# Reading a nanobody interface with the ADA regulatory protein

The target is the ADA regulatory protein (methylated-DNA-protein-cysteine methyltransferase) from Gammaproteobacteria, possibly just one domain of it.

Target sequence: MKITDSMQCDIWYQALLERAVEYTGVFFVGVKTTGVFCISVCRARKPRRENVEFYNDFKSALDAGFRPCKVCRPTENARTAPAFVETSAPPAARSSKGPPQR

Starting nanobody: QWQLVESGGGLVQAGGSLRLSCTASGFTIRNFLMGWYRQTAGNEREWVAAIDSYGSTNYADSVKGRFTISRDNAKNTVYLQMNSLKPEDTAVYYCAAVDIRRARGGNPYFYWGQGTPVTVSS

Predicted complex (target, then binder):
Amino acid sequence: MKITDSMQCDIWYQALLERAVEYTGVFFVGVKTTGVFCISVCRARKPRRENVEFYNDFKSALDAGFRPCKVCRPTENARTAPAFVETSAPPAARSSKGPPQR
Amino acid sequence: QWQLVESGGGLVQAGGSLRLSCTASGFTIRNFLMGWYRQTAGNEREWVAAIDSYGSTNYADSVKGRFTISRDNAKNTVYLQMNSLKPEDTAVYYCAAVDIRRARGGNPYFYWGQGTPVTVSS
């Protein structure tokens, strides 16, 4: 389905910016300006935040009228990612392990 | 080893302004989605604002037009400018760094600050 929760969309947009492999198949980004949908690892130029919509499956992106991006081939490459994930509020737990230095 | 430290909270009259700061040590915020959350007694933490690593911002409907999130990667700091404050903005405000690369099942890992209390009197 199309995901409209602002925080979830911000998380997924950040994953697109990082080309995070951890999110391959977790979401599909519909790019309104080009009419294609992509996965997080797509090497094409990243769309601006205001020009994207997010879907948790590629069938929903297809139903919305987006076509598969020829660069990342999202319907073929979605199987490298974990199954559909539950969206949730941010976790409250703190870890003794800190953020990696980057 | 690492910290997120919020500052700038306090008591302010309705209509007033506060600027919150969140400074990271032990890691660099440059590549993190950063956010502000708030919590009132008996409630879950509520998202307030986020700023991605490219500087694009987003806000909860309840604060749009009144609050502005910004980041200064050179100072390793995120800010929340809070204007036109209302009594319902009273909460403990938390800074968060969102670690996309530690996601499991599409749930990213969050690093939290200690919180800074904000009280808006009527």

The starting site is a largely helical surface near the target's N terminus. Target Gln14 hydrogen-bonds with binder Asn31 in CDR1 and Ser53 in CDR2, while neighboring target residues Met7, Ile11, Leu17 and Tyr23 offer nonpolar surface. The acidic target residues Asp10, Glu18 and Glu22 complete the picture. Numbering is sequential along each chain and follows no antibody scheme.

Every structure here, and every gain, loss or tie, is a computational estimate rather than a measurement. Each variant is made from the best design so far, called the reference, and compared with it. Replacements are always in the binder.

## Variant 1: Asn31→Leu + Ile100→His

Asn31 makes a backbone hydrogen bond with target Gln14, and CDR3's Ile100 nestles among target Ile11, Gln14, Ala15, Glu18 and Tyr23. The pair comes out far behind in the prediction. No reliable binding arrangement emerges. Polar histidine may suit that partly nonpolar patch poorly, but either replacement could be responsible.

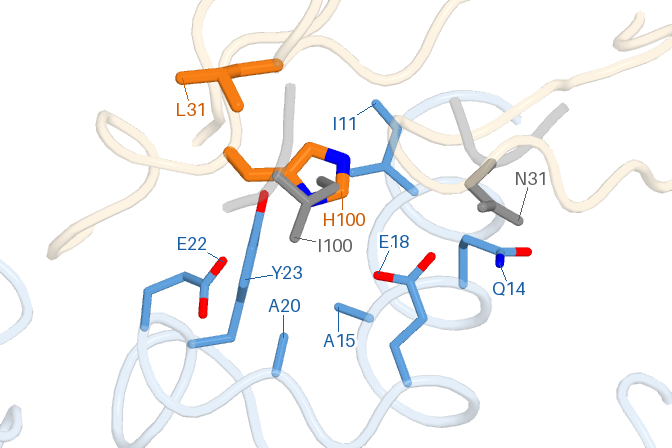
Ile100→His + Asn31→Leu near target Gln14 and Tyr23, with old side chains gray, new ones orange and target residues blue. These views use one predicted model apiece and draw its polar contacts as dashes; the text goes by what most predictions agree on, which may be fewer bonds.

## Variant 2: Phe32→Val + Asp52→Thr + Ile100→Val

Phe32 in CDR1 grazes target Gln14, Asp52 in CDR2 rests against target Tyr13 and Leu17, and Ile100 covers the patch around target Ala15. The prediction is about level, so the reference stays. Val32 still grazes target Gln14, Thr52 trades its packing for a similarly faint touch, and Val100 loses only target Ile11. These losses may be cheap, or offset by a gain.

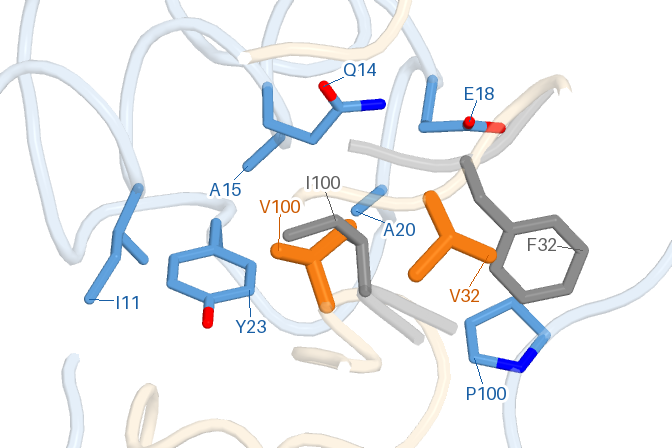
Ile100→Val + Phe32→Val beside target Ile11, Gln14, Ala15 and Tyr23.

## Variant 3: Asn31→Tyr + Leu33→Thr + Asn58→Lys

Asn31 bonds with target Gln14, nearby Leu33 lies against target Asp10, Ile11 and Gln14, and CDR2's Asn58 hydrogen-bonds to that same aspartate. This combination is expected to hurt badly. The binder cannot be placed with confidence. Although lysine complements aspartate in charge, it may miss the hydrogen-bond geometry, and threonine offers less nonpolar surface than leucine.

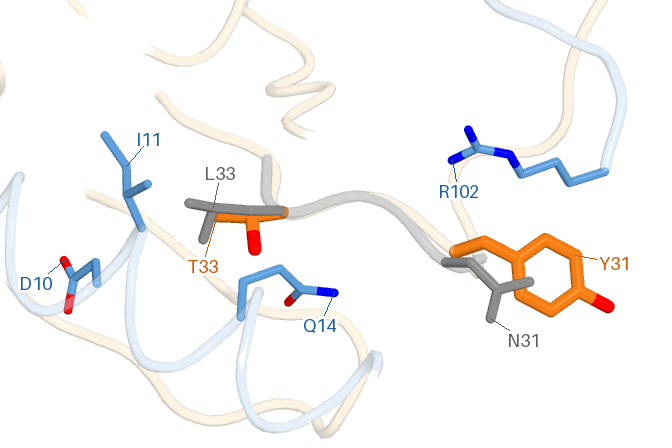
Asn31→Tyr + Leu33→Thr, laid onto the reference pose near target Asp10, Ile11 and Gln14.

## Variant 4: Gly105→Tyr + Tyr111→Val

Neither CDR3 residue has a steady partner on the target. In the prediction, the variant falls far behind. Its pose is uncertain, and direct contacts do not explain why. Loop shape may matter, since glycine permits backbone angles that other residues resist.

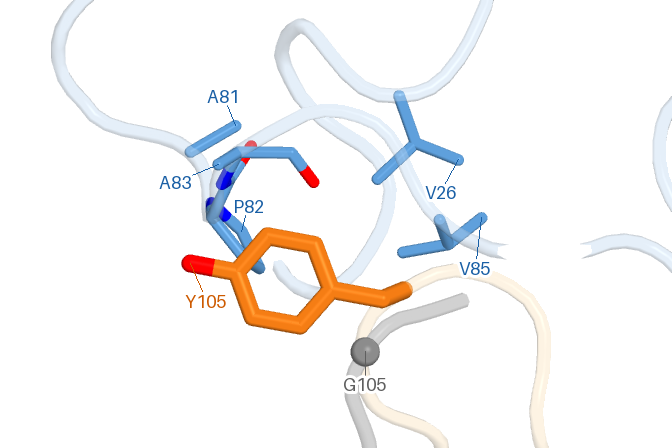
Gly105→Tyr, overlaid on the reference pose near target Val26, Pro82 and Val85.

## Variant 5: Phe27→Leu + Arg101→Tyr + Tyr109→Lys

Arg101 in CDR3 touches target Ala20 and forms a salt bridge with target Glu22. Phe27 in CDR1 and Tyr109 in CDR3 make no lasting contact. Together the replacements are expected to hurt greatly. No dependable complex is modelled. Tyrosine cannot supply the bridge's positive charge, which is one plausible cause.

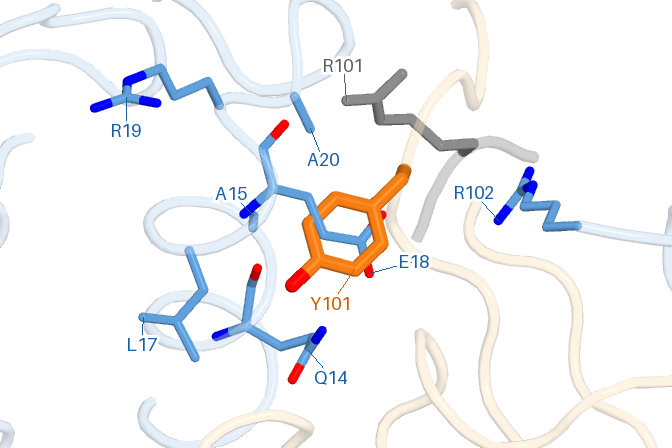
Arg101→Tyr, placed on the reference pose beside target Glu18 and Ala20.

## Variant 6: Leu33→Ile + Ser53→Tyr

Both positions meet target Gln14, Leu33 through packing and Ser53 through hydrogen bonds. The variant lands well behind in the prediction, a large loss with no convincing pose. A bulky ring probably cannot reproduce serine's close approach, though isoleucine's different branching may also interfere.

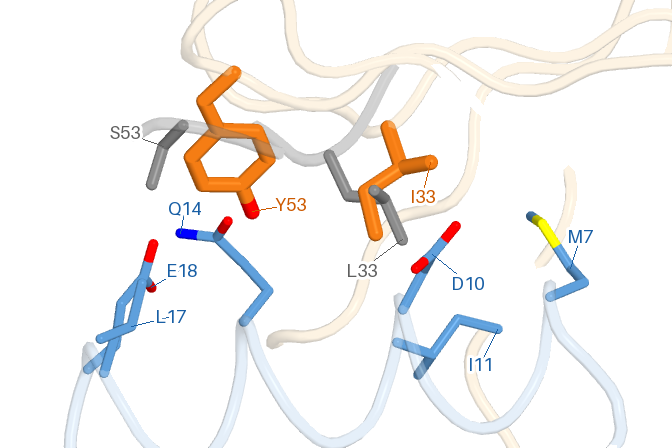
Leu33→Ile + Ser53→Tyr around target Ile11, Gln14 and Leu17.

## Variant 7: Phe32→Val + Ile100→Val + Phe110→Tyr

Phe32 skims target Gln14, Ile100 occupies the patch around target Ala15, and CDR3's Phe110 skims target Ile11. This set comes out far ahead in the prediction, and all three replacements enter the reference.

The pose shifts. Val100 holds target Gln14, Ala15, Glu18 and Tyr23, Val32 remains peripheral, and Tyr110 brushes target Met7 and Ile11. Variant 2 has the same valines, so the difference lies in adding Tyr110, keeping Asp52, or both. The modest contact changes do not explain so large a gain.

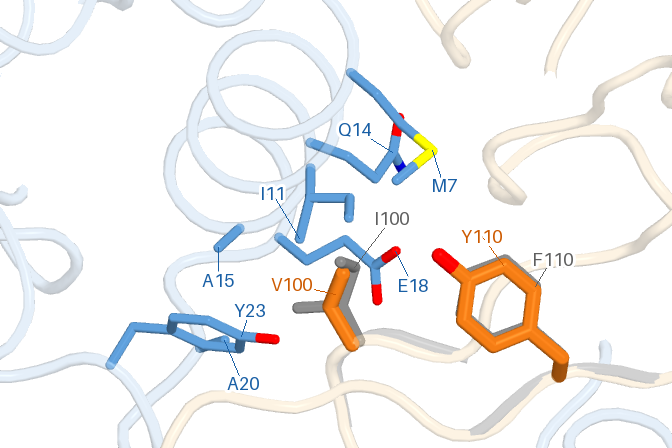
Ile100→Val + Phe110→Tyr near target Met7, Ile11 and Tyr23, with the old binder laid onto the new pose.

## Variant 8: Asp52→Phe + Asn58→Gly + Tyr110→Phe

Asp52 leans on target Tyr13 and Leu17, Asn58 bonds to target Asp10, and Tyr110 brushes target Met7 and Ile11. The prediction puts this variant far behind, without a settled pose. Glycine removes the amide that faces target Asp10, a likely cost, although the other replacements may contribute.

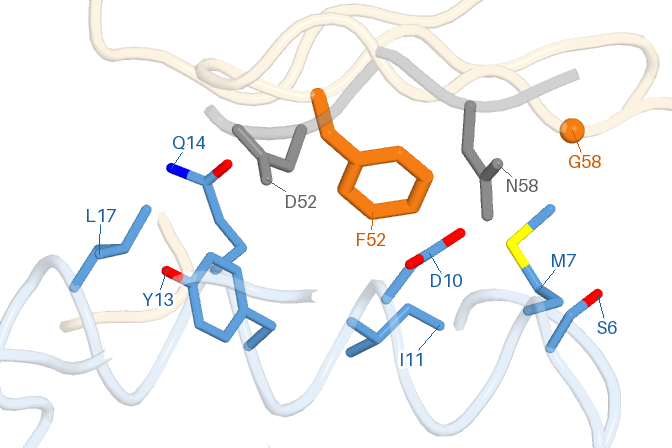
Asp52→Phe + Asn58→Gly beside target Asp10, Tyr13 and Leu17.

## Variant 9: Ser53→Trp + Asp99→Trp + Ala103→Lys

Ser53 bonds to target Gln14. In CDR3, Ala103 sits against target Tyr23, while Asp99 has no regular partner. These replacements are expected to hurt severely. The binder's placement becomes unreliable. All three side chains grow, so crowding is a reasonable guess.

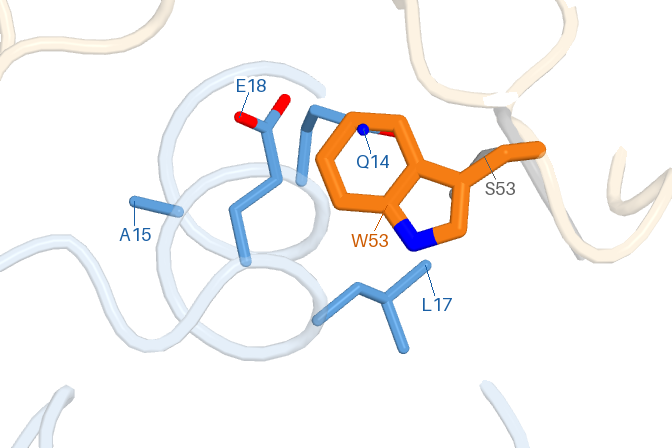
Ser53→Trp, superimposed on the reference pose near target Gln14 and Leu17.

## Variant 10: Phe27→Leu + Ser56→Glu

Phe27 makes no steady contact, and CDR2's Ser56 lies against Arg49 in a target loop. The result is a predicted tie, and neither replacement is kept. In a shifted pose, binder Tyr109 reaches target Arg94, and Glu56 meets target Arg49 without forming a salt bridge. Leu27 looks tolerable here, which turns suspicion in variant 5 toward the other replacements.

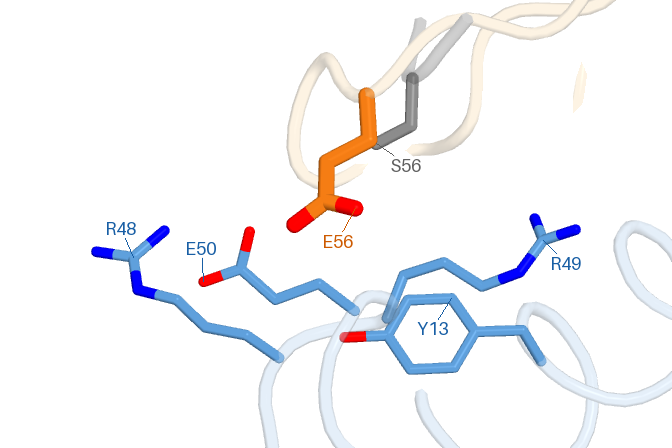
Ser56→Glu with target Tyr13, Arg48 and Arg49.

## Variant 11: Leu33→Asn + Val100→Glu

Leu33 now covers target Ile11 and Gln14, and Val100's partners include target Ala15 and Glu18. Changing both is expected to hurt a great deal. No trustworthy pose results. Polar groups probably fit these packing positions badly, and Glu100 could also repel target Glu18.

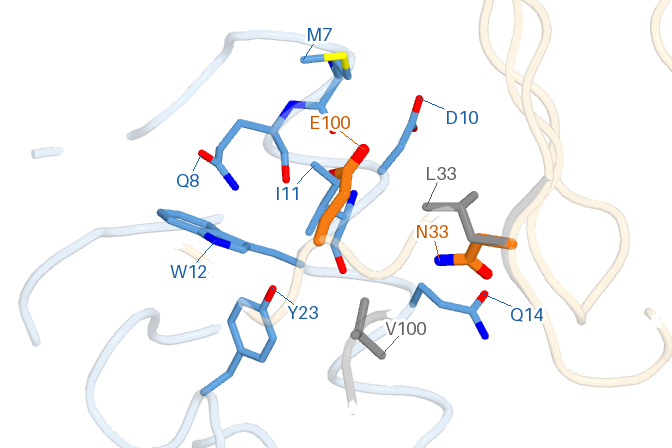
Val100→Glu + Leu33→Asn, laid onto the reference pose near target Ile11, Gln14 and Tyr23.

## Variant 12: Ser56→Asp + Asn107→Ile

Ser56 contacts target Arg49, while CDR3's Asn107 only just reaches target Tyr23. The pair is expected to help, and both replacements join the reference.

The binder shifts, and Ile107 settles against Arg94 in the target's C-terminal tail. Asp56 touches target Tyr13 and Arg49 only lightly. Binder Tyr54 gains target Tyr13, binder Asp52 loses target Leu17, and binder Arg104 comes close to the like-charged target Arg94. Arginine's hydrocarbon stem can be a good partner for isoleucine, which may contribute, but neither replacement can take sole credit.

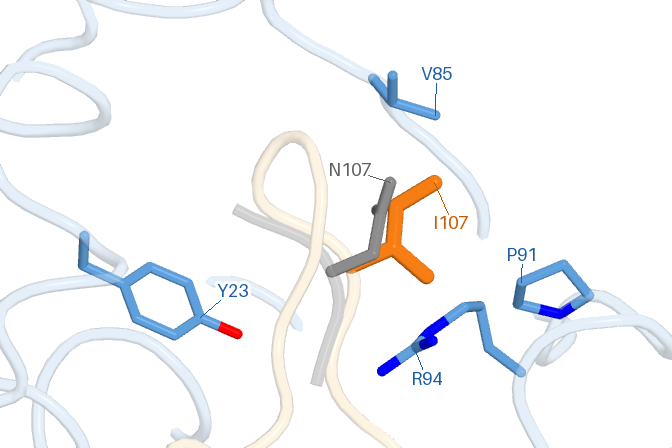
Asn107→Ile near target Tyr23, Pro91 and Arg94, with the old binder laid onto the new pose.

## Variant 13: Ser53→Tyr + Tyr54→His

Ser53 hydrogen-bonds with target Gln14, and its neighbor Tyr54 lies across target Tyr13 and Leu17. The variant drops far behind in the prediction and finds no clear pose. Every aromatic tried at binder position 53 shares this outcome, suggesting that space is tight, though each comes with other replacements.

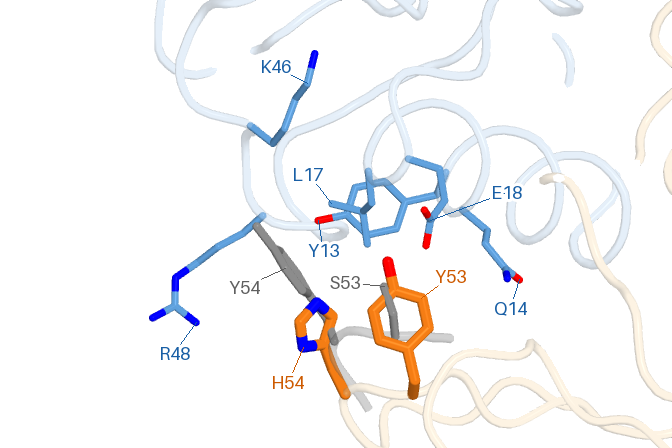
Ser53→Tyr + Tyr54→His beside target Tyr13, Gln14 and Leu17.

## Variant 14: Ile107→Asn + Tyr110→Leu

Ile107 rests on target Arg94, and Tyr110 now lightly meets target Ile11, Pro91, Ser95 and Ser96. Replacing them is expected to hurt sharply. The modelled complex is too uncertain to read. Losing both a nonpolar side chain and an aromatic ring may loosen CDR3's fit against the tail.

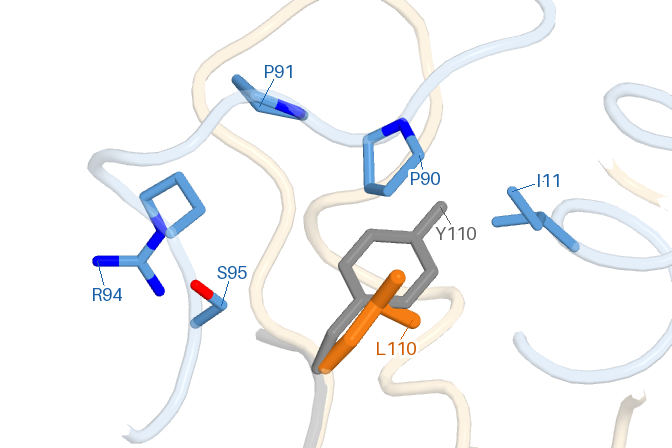
Tyr110→Leu, overlaid on the reference pose near target Ile11, Pro91 and Ser95.

## Variant 15: Asp56→Ser + Ile107→Arg + Tyr110→Phe

Asp56 skims target Tyr13 and Arg49, Ile107 contacts target Arg94, and Tyr110 borders target Ile11 and the tail. This variant comes out far behind in the prediction.

In a shifted pose, Arg107 forms a salt bridge with target Glu86, and binder Arg101 switches its bridge from target Glu22 to Glu18. Binder Tyr54 loses target Tyr13, while Ser56 and Phe110 make only glancing contacts. The rearrangement may cost more than the new salt bridge returns.

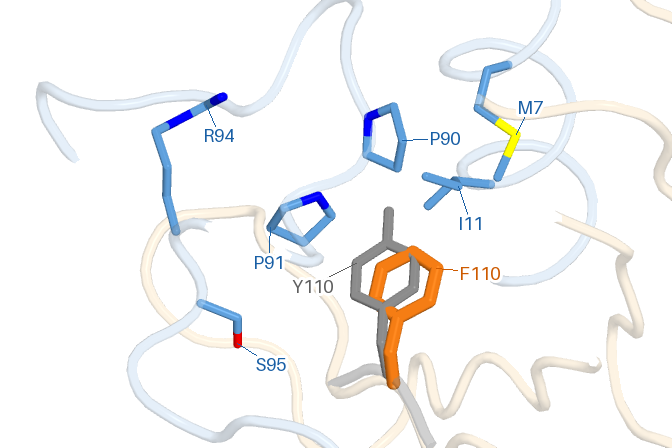
Tyr110→Phe with target Met7, Pro90 and Pro91.

## Variant 16: Asn31→Tyr + Tyr109→His + Tyr110→Ala

Asn31 has its backbone bond with target Gln14, Tyr109 now lies along target Arg94, Ser95 and Ser96, and Tyr110 grazes the same stretch. The prediction leaves this set far behind, with its placement unresolved. Shrinking both tyrosines plausibly removes support for the tail, but Tyr31 may also be costly.

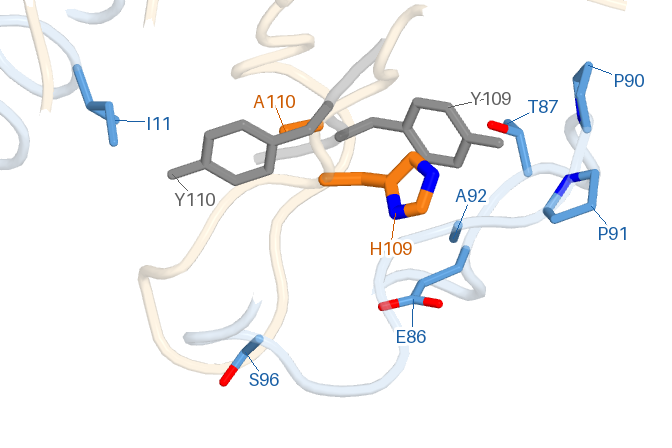
Tyr109→His + Tyr110→Ala near target Ile11, Pro91 and Ser96.

## Variant 17: Val32→Phe + Val100→Ile + Ile107→Asn

Val32 brushes target Gln14, Val100 sits over target Ala15 and its neighbors, and Ile107 meets target Arg94. Restoring the starting residues is expected to hurt considerably, leaving no credible pose. Binder Tyr110 and Asp56 remain, so they appear insufficient without at least some of these three side chains.

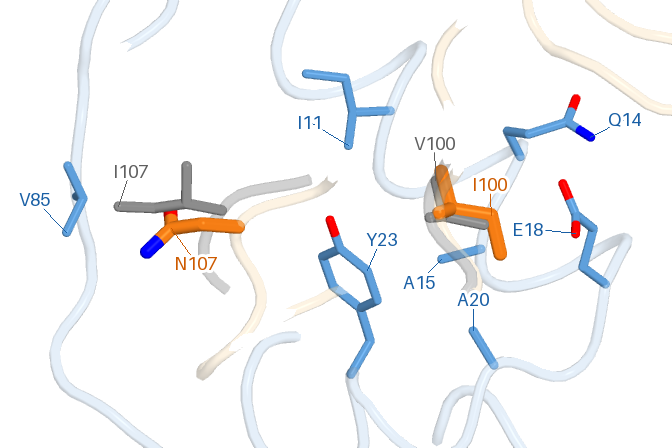
Val100→Ile + Ile107→Asn, placed on the reference pose near target Gln14, Ala15 and Tyr23.

## Variant 18: Tyr54→Met + Ile107→Val

Tyr54 spans target Tyr13 and Leu17, and Ile107 leans on target Arg94. The variant runs roughly even in the prediction and is not kept. As the pose shifts, Met54 retains target Leu17, while Val107 only grazes target Tyr23 and Thr87. Binder Arg104 also leaves target Arg94, so reduced repulsion may offset the lost packing.

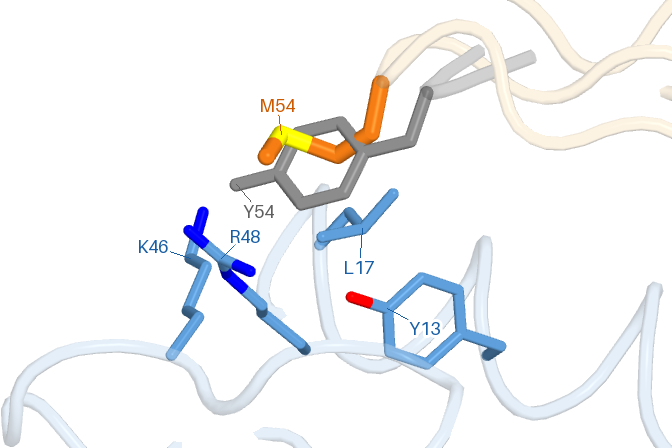
Tyr54→Met beside target Tyr13 and Leu17.

## Variant 19: Ile29→Val + Arg30→Ser + Tyr110→Trp

Ile29 and Arg30 in CDR1 have no steady partners, and Tyr110 lightly touches target Ile11 and the tail. The set is expected to make little difference, and the reference stands. Trp110 presses more fully against target Ile11, but binder Tyr54 loses target Tyr13, possibly an even trade.

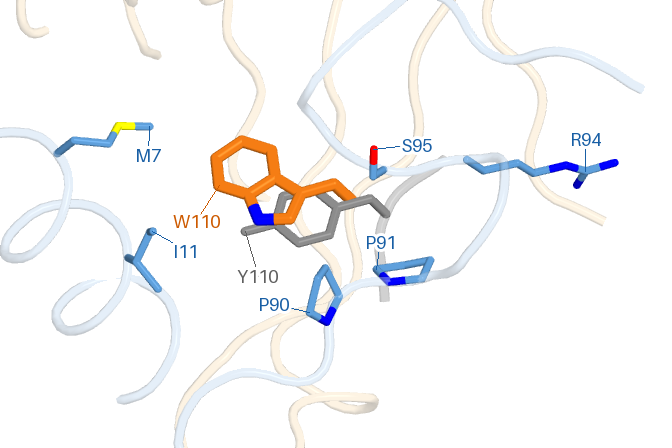
Tyr110→Trp near target Met7, Ile11 and Pro91.

## The final design

The best design is variant 12, which comes out far ahead of the start in the prediction and has a confidently modelled interface. It carries Phe32→Val + Ser56→Asp + Ile100→Val + Asn107→Ile + Phe110→Tyr.

Final sequence: QWQLVESGGGLVQAGGSLRLSCTASGFTIRNVLMGWYRQTAGNEREWVAAIDSYGDTNYADSVKGRFTISRDNAKNTVYLQMNSLKPEDTAVYYCAAVDVRRARGGIPYYYWGQGTPVTVSS

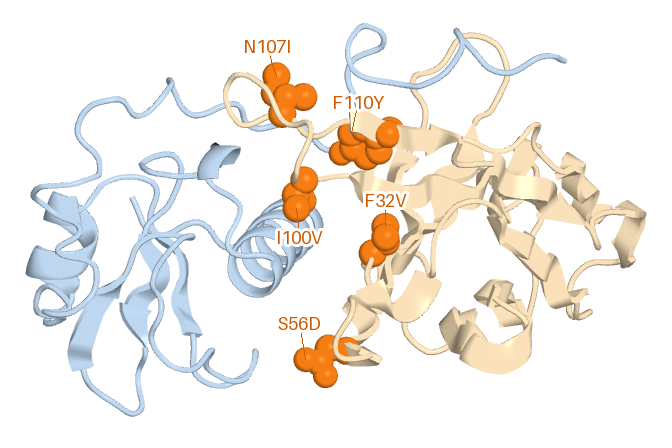
The final complex, with the target pale blue, the binder pale orange and side chains that differ from the start as orange spheres.

## What this target wants from a binder

The predictions favor hydrogen bonds to the target helix, surrounded by nonpolar packing. Binder Asn31 and a small Ser53 engage target Gln14, Asn58 offers an amide to target Asp10, and Arg101 brings positive charge to target Glu22. Around them, binder Leu33 and Pro108 cover target Ile11, compact Val100 and Ala103 meet target Tyr23, and framework Tyr37 and Trp47 meet target Met7. Binder position 54 accommodates tyrosine or methionine against target Leu17.

Toward the target's tail, the favored designs carry isoleucine or valine at binder position 107, tyrosine at 109, and tyrosine or tryptophan at 110. Contacts here vary with the pose, so their details deserve less weight.

The predictions disfavor variants with bulky rings at binder position 53, polar residues at 33 or 100, leucine, alanine or phenylalanine in place of Tyr110, or the loss of Asn58 or Arg101. Even CDR3 residues without target contacts call for care. Because the replacements always come in groups, each preference is an inference from combinations.